Designing a nanobody against a bacterial DUF1579 protein

The target is a bacterial DUF1579 domain-containing protein.

Target sequence: MYKILNGIGNIDNFLATFDGEPFEGMTVRLFNPKTKLWSIYWADSNTGILDKPVIGSFEHKVGHFFSKDIYEEKNVIQVFRWDARDEKNPVWSQAMSDDNGKTWEWNWYMYMTKTH

Starting nanobody binder, numbered sequentially along the chain: QVQLQESGGGLVQPGGSLRLSCAASGRDFSDYSMSWFRQAPGKEREFVATASGSGGRTFYADSVQGRFTVSRDNAKNTVYLQMNSLKPEDTAVYYCAIADRRHGFLRILYWGQGTQVTVSS

Predicted starting complex, target first:
């Protein structure tokens, strides 16, 4: 992970090989000092396109990152939650809202385990 | 127009094996991630495994690593989940899903209807 832009940004590279072919991904995280929000962008060597960002922030090791999306041909807001309150067992999860954030349906969870 | 149909669920004893299939129709998904999730009674739907487009990269939840294998046949627009060394805690409805091909985030575009897997003596 490399700090950029006097510390208001950082960049991280992911390198892998799949079926003997090299793969490289990149995450760029930019802090907006006016809104106090992070924008998180992804790009990879398969597409060469910088994805639409997810936008959000952390509070007490819990991050919420939002995007507007299409699901089953309907406009929705998605939230992705990174819950690292248990640092050894973080949980990545996702919810959708079809009523502009009034109600949320939590669709899936990814339970992870870190080793020290 | 897009439809996902899971099959291959059933009742199996602990230590046994099952192979799930999910056939997609309505468009070609060769460049999309095809993923498996599961939901046990009284629990949230959780990630199991994913196969990225073009049959490349796979990724597994820690709870199934080494026991489950995800694969796909793009000519049939189909993803498979080979489940070995099954345990009672693997009992769940298993869902397939298709996710956006461009992501470091698992953005689900379509969900299947699910197939029941029951692991019991």
């Amino acid at each position: 992970m490399y700090k950029i832009l006097n510390g208001i940004g950082n960049i991280d590279n992911f390198l892998a090989t799949f079926d003997g072919e090299p793969f490289e991904g990149m995450t760029v995280r930019l802090f907006n000092p006016k809104t106090k929000l992070w924008s998180i962008y992804w790009a990879d060597s398969n597409t060469g396109i910088l994805d639409k960002p997810v936008i959000g922030s952390f509070e007490h090791k819990v991050g919420h990152f939002f995007s507007k999306d299409i699901y089953e041909e309907k406009n929705v807001i998605q939230v992705f939650r990174w819950d690292a309150r248990d640092e050894k067992n973080p949980v990545w999860s996702q919810a959708m809202s079809d009523d502009n954030g009034k109600t949320w349906e939590w669709n899936w969870y990814m339970y992870m385990t870190k080793t020290h | 127009q897009v439809q996902l149909q899971e099959s291959g669920g059933g009742l199996v004893q602990p230590g046994g094996s099952l192979r799930l299939s999910c056939a997609a129709s309505g468009r070609d998904f060769s460049d999309y991630s095809m993923s498996w999730f599961r939901q046990a009674p009284g629990k949230e739907r959780e990630f199991v495994a994913t196969a990225s487009g073009s049959g490349g990269r796979t990724f597994y939840a820690d709870s199934v690593q080494g026991r489950f294998t995800v694969s796909r046949d793009n000519a049939k627009n189909t993803v498979y989940l080979q489940m070995n060394s099954l345990k009672p805690e693997d009992t769940a409805v298993y869902y397939c899903a298709i996710a956006d091909r461009r992501h470091g985030f698992l953005r689900i575009l379509y969900w299947g209807q699910g197939t029941q897997v029951t692991v019991s003596s």

All structures and outcomes here are computed predictions, and no binding has been measured.

What does tyrosine in place of His103, in the binder's CDR3 loop, do?

Result: Predicted affinity increases, and this design becomes the running best. Histidine only grazes target Trp42 and Asp51. In a shifted pose, tyrosine lies against target Ile40, Tyr41, Trp42 and Val54 and hydrogen-bonds to the backbone of target Lys52. A ring tipped with a hydroxyl seems well suited to this hydrophobic patch with a polar edge.

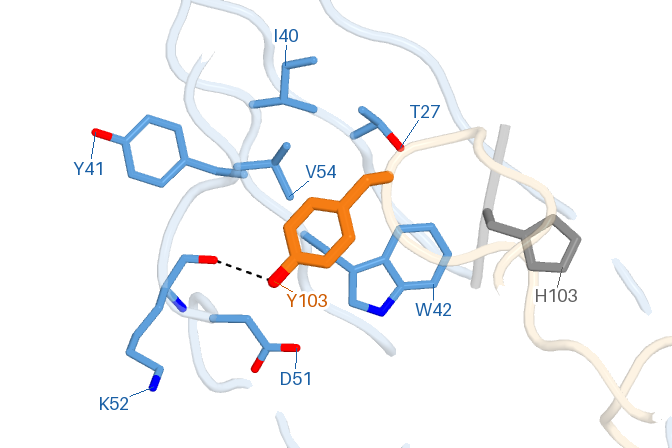
Tyrosine (orange) in place of His103 (gray, overlaid on the new pose), with target residues including Ile40, Trp42 and Lys52 in blue. Only one of the repeated predictions is pictured each time, with dashes for its possible hydrogen bonds; only those that persist from model to model count as bonds in the text.

How does leucine in place of Tyr103 compare?

Result: It comes out behind in the prediction, so tyrosine stays. The pose shifts, and of tyrosine's contacts leucine keeps only target Trp42. Hydrophobic character alone is apparently not enough here.

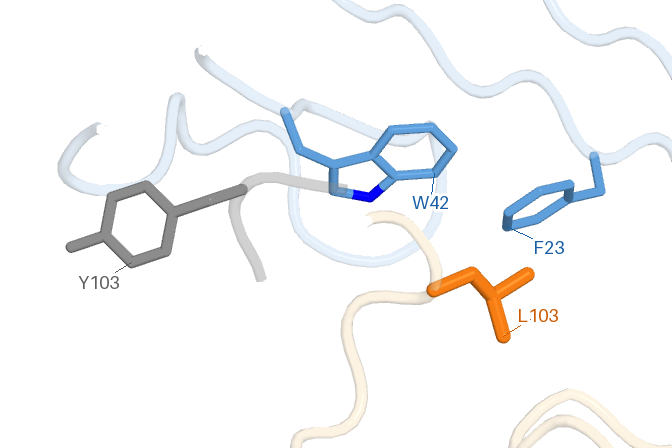
Leucine in place of Tyr103, with target Phe23 and Trp42.

What about glutamate in place of Ser54 in CDR2, with isoleucine in place of Leu106 in CDR3?

Result: The pair brings a large predicted loss and is dropped. Serine hydrogen-bonds to the backbone of target Thr17, whereas glutamate finds no stable partner, and the pose shifts. Isoleucine still rests on target Trp108, as leucine does. The lost bond may matter, but the two mutations' effects cannot be separated.

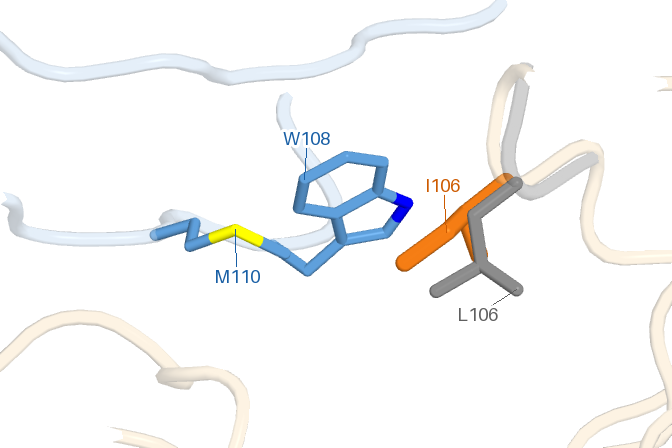
Isoleucine in place of Leu106, with target Trp108 and Met110.

What happens with tryptophan in place of Asp31, in CDR1?

Result: This is a predicted gain, and tryptophan joins the running best. Aspartate touches target Phe18, while tryptophan reaches target Phe23 as well. Its broad ring probably makes a better neighbor for these phenylalanines than a small, charged side chain does.

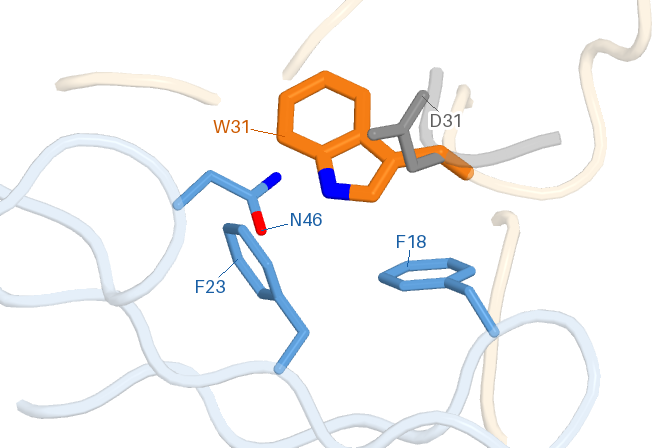
Tryptophan in place of Asp31, with target Phe18, Phe23 and Asn46.

How does asparagine in place of Arg57, in CDR2, fare?

Result: The design comes out ahead in the prediction and is carried forward. Arginine has no lasting contact in the running best, but asparagine hydrogen-bonds to the backbone of target Leu15. Nearby, binder Ser52 now meets target Phe14, and binder Ser54 adds hydrogen bonds to the backbone of target Thr17 and Asp19. The shorter side chain may let CDR2 settle closer.

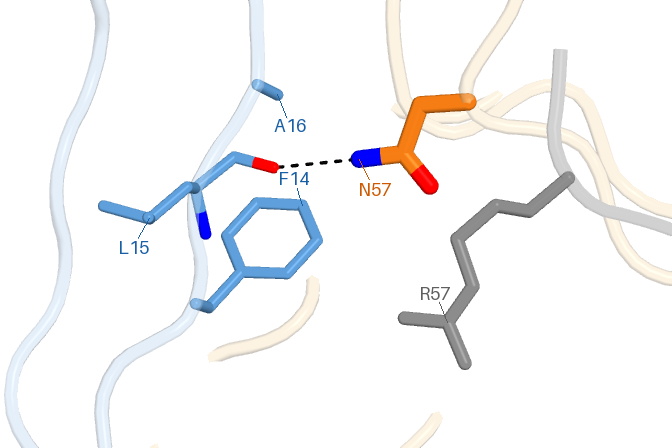
Asparagine in place of Arg57, with target Phe14, Leu15 and Ala16.

What does glutamate in place of Tyr103 do?

Result: Predicted affinity decreases sharply, and the running best stands. Glutamate gives up tyrosine's packing and hydrogen bond and merely brushes target Phe23. The binder shifts, losing CDR2 contacts with target Phe14 and Thr17. A negative charge is probably unwelcome on a hydrophobic patch beside target Asp51.

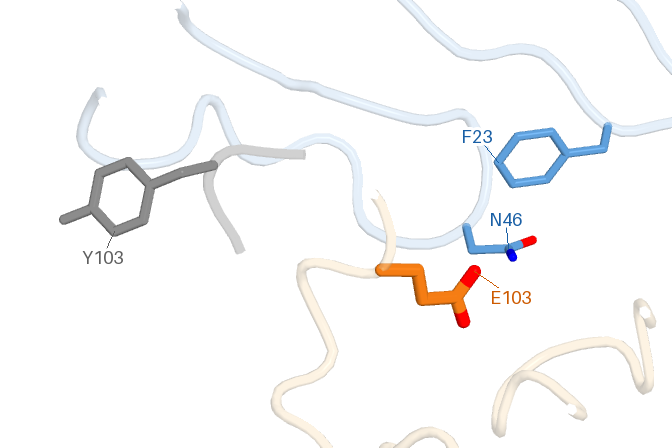
Glutamate in place of Tyr103, with target Phe23 and Asn46.

What about threonine in place of Ser52 in CDR2, with glutamine in place of Arg102 in CDR3?

Result: The design falls far behind in the prediction, and neither mutation is kept. Threonine loses serine's contact with target Phe14. Arginine lies on target Trp42 and forms a salt bridge with target Asp51, while neutral glutamine leaves the tryptophan and hydrogen-bonds to the aspartate. The pose shifts, and binder Trp31 parts from both target phenylalanines. Either mutation could be responsible.

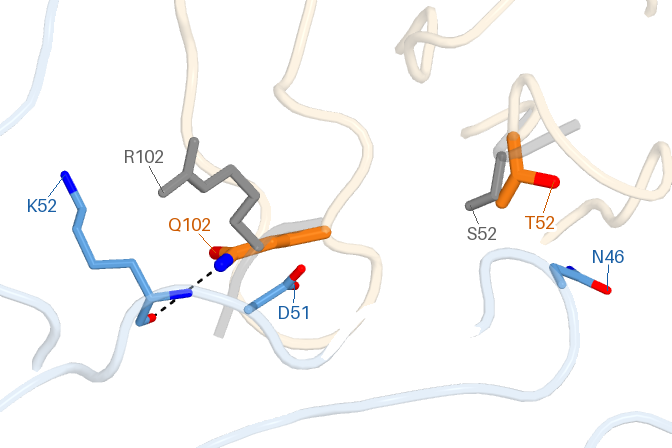
Threonine in place of Ser52 and glutamine in place of Arg102, with target Asn46, Asp51 and Lys52.

What happens with glutamine in place of Gly104, in CDR3?

Result: A large predicted loss follows, so glycine stays. Glycine sits lightly against target Thr27 and Trp42. With glutamine, the backbone here hydrogen-bonds to target Trp92, but the binder moves and CDR2 loses contacts with target Phe14 and Thr17. The original pose may need glycine's small size or its backbone flexibility.

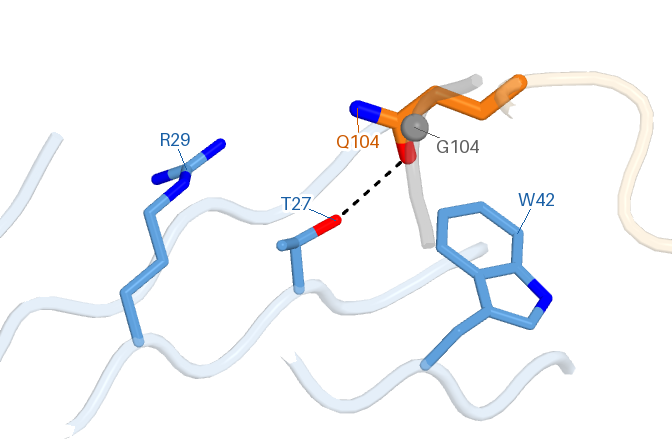
Glutamine in place of Gly104, with target Thr27, Arg29 and Trp42.

How does glycine in place of both Ser52 and Tyr103 fare?

Result: Predicted affinity decreases, and both mutations are discarded. Binder position 52 lets go of target Phe14, while position 103 only skims the patch around target Trp42 and loses its hydrogen bond. Binder Trp31 also loses its aromatic partners. Reduced packing is a likely cause, though each mutation's share is unknown.

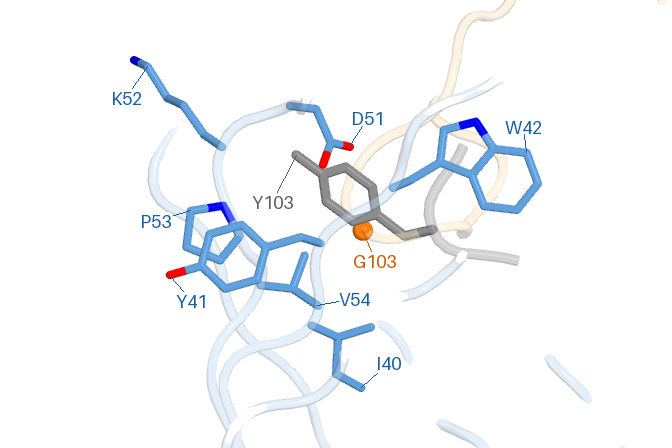
Glycine in place of Tyr103, with target Ile40, Tyr41, Trp42 and Val54.

What about asparagine in place of Ser52, with threonine in place of Ser54?

Result: Together they give a predicted gain and enter the running best. Asparagine touches target Phe14, just as serine does. Threonine likewise preserves the hydrogen bonds to the backbone of target Thr17 and Asp19 and the packing against target Phe18 and Asp19. These unchanged contacts do not explain the gain, and neither mutation can be credited alone.

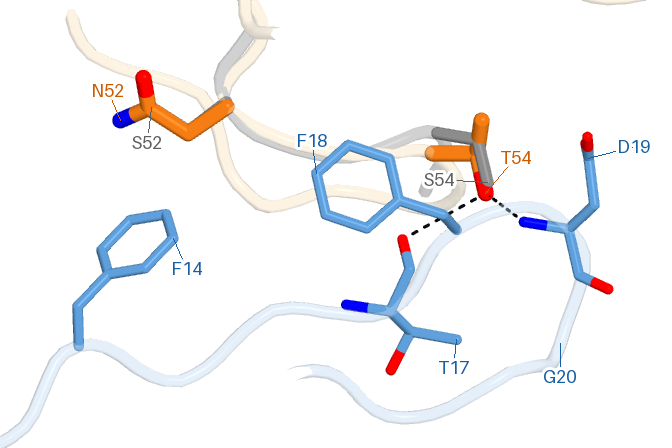
Asparagine in place of Ser52 and threonine in place of Ser54, with target Phe14, Thr17, Phe18 and Asp19.

In this running best, what does glutamate in place of Tyr103 do?

Result: The predicted loss is again large, and tyrosine remains. Tyrosine now touches target Asp51 in addition to its earlier partners, whereas glutamate holds on to nothing. The pose shifts, and binder Thr54 loses its bonds to target Thr17. The revised CDR2 does not seem to make this charge any more acceptable.

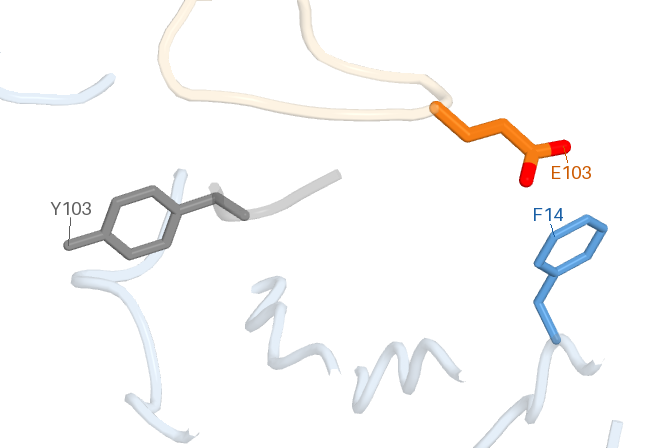
Glutamate in place of Tyr103, with target Phe14.

How does tryptophan in place of Leu106 compare?

Result: It comes out behind in the prediction, so leucine is retained. Both side chains lie against target Trp108 and Met110, so the extra bulk reaches no new partner. The contacts give no clear reason for the loss.

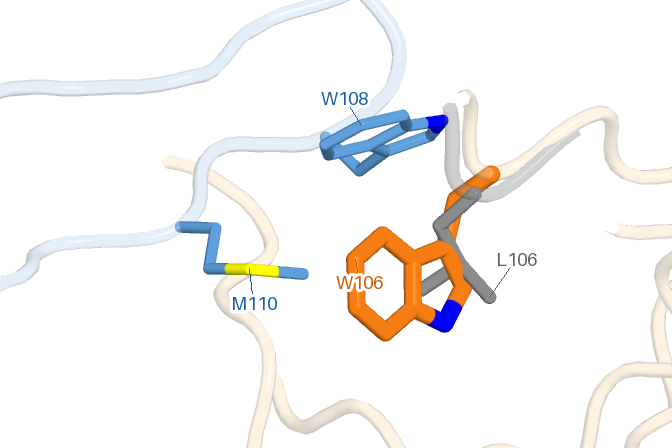
Tryptophan in place of Leu106, with target Trp108 and Met110.

What happens with arginine in place of Tyr103?

Result: Predicted affinity decreases greatly, leaving the running best unchanged. Arginine keeps the hydrogen bond to the backbone of target Lys52 and the contact with target Trp42, but loses target Ile40, Tyr41, Asp51 and Val54. This suggests that the bond is insufficient without the ring's broad packing.

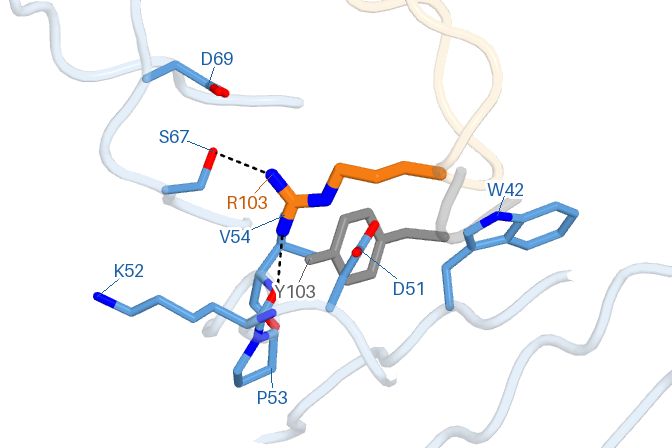
Arginine in place of Tyr103, with target Trp42, Asp51, Lys52 and Val54.

What about histidine in place of Tyr103, restoring the starting residue?

Result: The reversal brings a large predicted loss and is not kept. Here histidine does lie against target Ile40, Tyr41, Trp42 and Val54, but it lacks tyrosine's contact with target Asp51 and its bond to target Lys52. It may be too short to cover the patch and reach that backbone too.

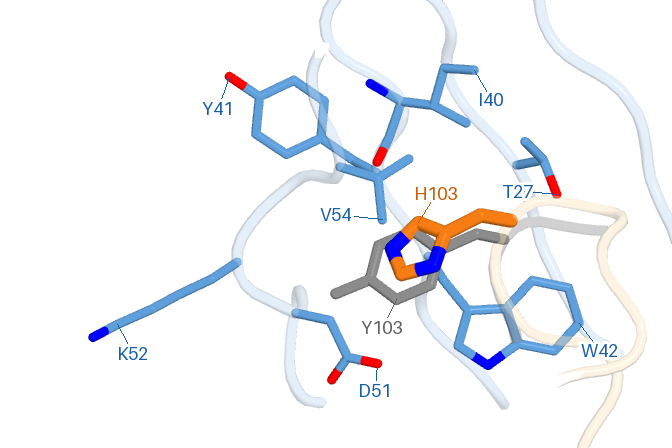
Histidine in place of Tyr103, with target Ile40, Trp42, Lys52 and Val54.

What does phenylalanine in place of Tyr32, in CDR1, do?

Result: Predicted affinity is essentially unchanged, and the running best keeps tyrosine. Either ring makes only glancing contact with target Phe18, so this hydroxyl appears to contribute little.

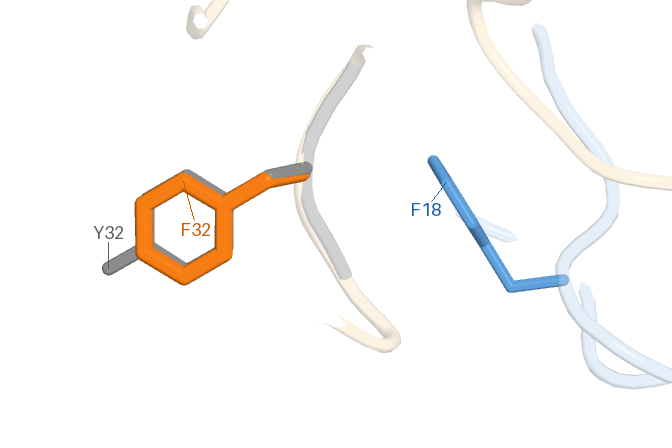
Phenylalanine in place of Tyr32, with target Phe18.

How does phenylalanine in place of Tyr103 fare?

Result: This design comes out far behind in the prediction and is set aside. The ring still covers target Ile40, Tyr41, Trp42 and Val54, but the bond to target Lys52 and the contact with target Asp51 disappear, along with some CDR1 and CDR2 contacts. Since only the hydroxyl is removed, it probably helps to seat the wider interface.

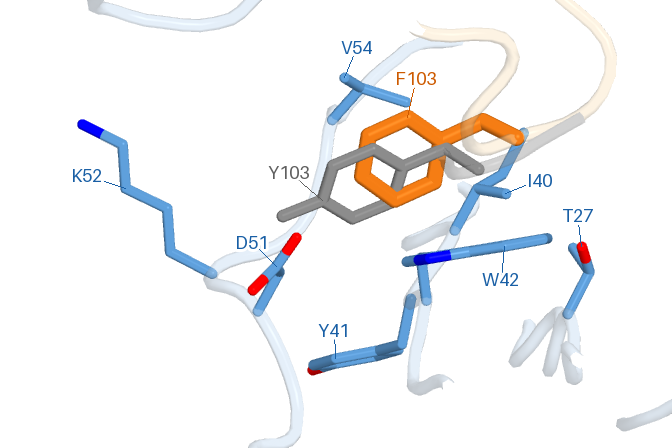
Phenylalanine in place of Tyr103, with target Ile40, Trp42, Asp51 and Lys52.

What happens with phenylalanine in place of Gly104 and leucine in place of Ile108, both in CDR3?

Result: Predicted affinity decreases steeply, and neither mutation goes forward. In the running best, glycine grazes target Thr27 and Trp42, and isoleucine rests on target Trp108. The new design cannot be placed reliably on the target, so its contacts are unknown. Crowding at binder position 104 would fit the earlier glutamine result, but leucine may also contribute.

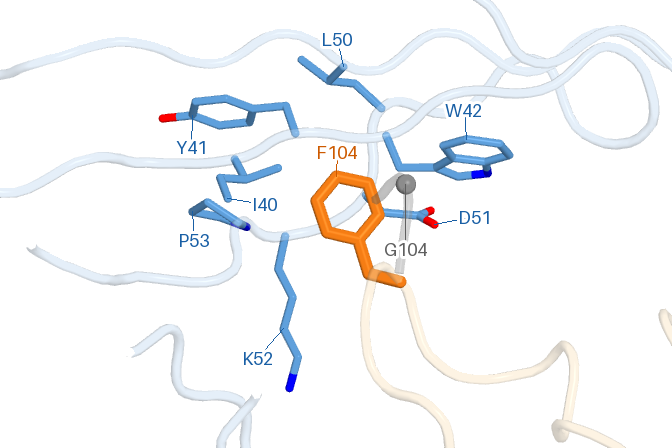
Phenylalanine in place of Gly104, overlaid on the earlier design's pose, with target Ile40, Tyr41 and Trp42.

What about phenylalanine in place of Leu106, with lysine in place of Arg107, in CDR3?

Result: There is a large predicted loss, and the running best holds. Phenylalanine keeps leucine's partners, target Trp108 and Met110. Lysine preserves the salt bridge to target Asp69 but loses arginine's packing against target Phe80, perhaps because it lacks the flat guanidinium group. Binder Thr54 also loses hydrogen bonds to the target backbone. The loss cannot be assigned to either mutation alone.

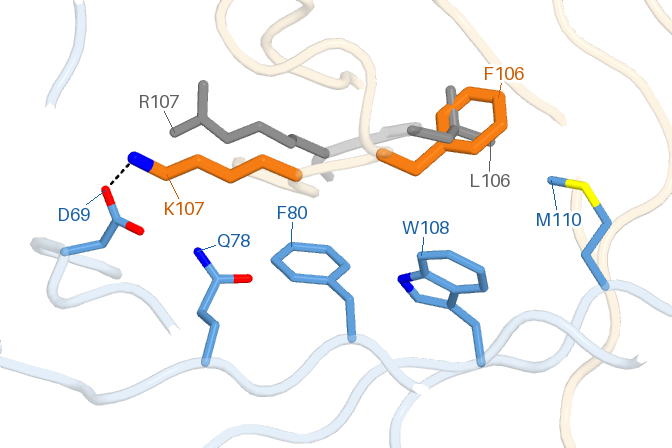
Phenylalanine in place of Leu106 and lysine in place of Arg107, with target Asp69, Phe80, Trp108 and Met110.

The best design overall has tryptophan in place of Asp31, asparagine in place of Ser52 and Arg57, threonine in place of Ser54, and tyrosine in place of His103. It comes out far ahead of the starting nanobody in the prediction, with a confidently modelled interface.

Final sequence: QVQLQESGGGLVQPGGSLRLSCAASGRDFSWYSMSWFRQAPGKEREFVATANGTGGNTFYADSVQGRFTVSRDNAKNTVYLQMNSLKPEDTAVYYCAIADRRYGFLRILYWGQGTQVTVSS

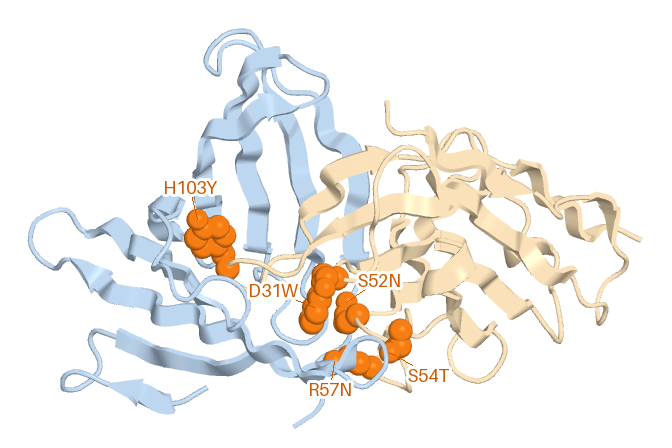
The final complex, with the target in pale blue, the binder in pale orange and side chains that differ from the start as orange spheres.

Against this target, the predictions most clearly favor tyrosine at binder position 103. Of the residues tried, it alone both covers the patch around target Trp42 and hydrogen-bonds to the backbone of target Lys52. They also favor glycine at binder position 104 and leucine at 106. Binder Arg102 and Arg107 each combine a salt bridge with aromatic packing and look worth keeping, although each is changed only alongside another mutation.

Outside CDR3, the predictions favor a large aromatic residue at binder position 31, against target Phe18 and Phe23, and short, neutral polar residues at binder positions 52, 54 and 57, along the target stretch from Phe14 to Asp19. Untested positions also carry the modelled interface: binder Phe105 sits among target Val54, Phe65, Phe80 and Trp92, and the binder's framework residues Arg45 and Phe47 pair backbone to backbone with target Tyr109. The predictions argue against replacing binder Tyr103, even with phenylalanine, and against adding bulk at binder positions 104 and 106.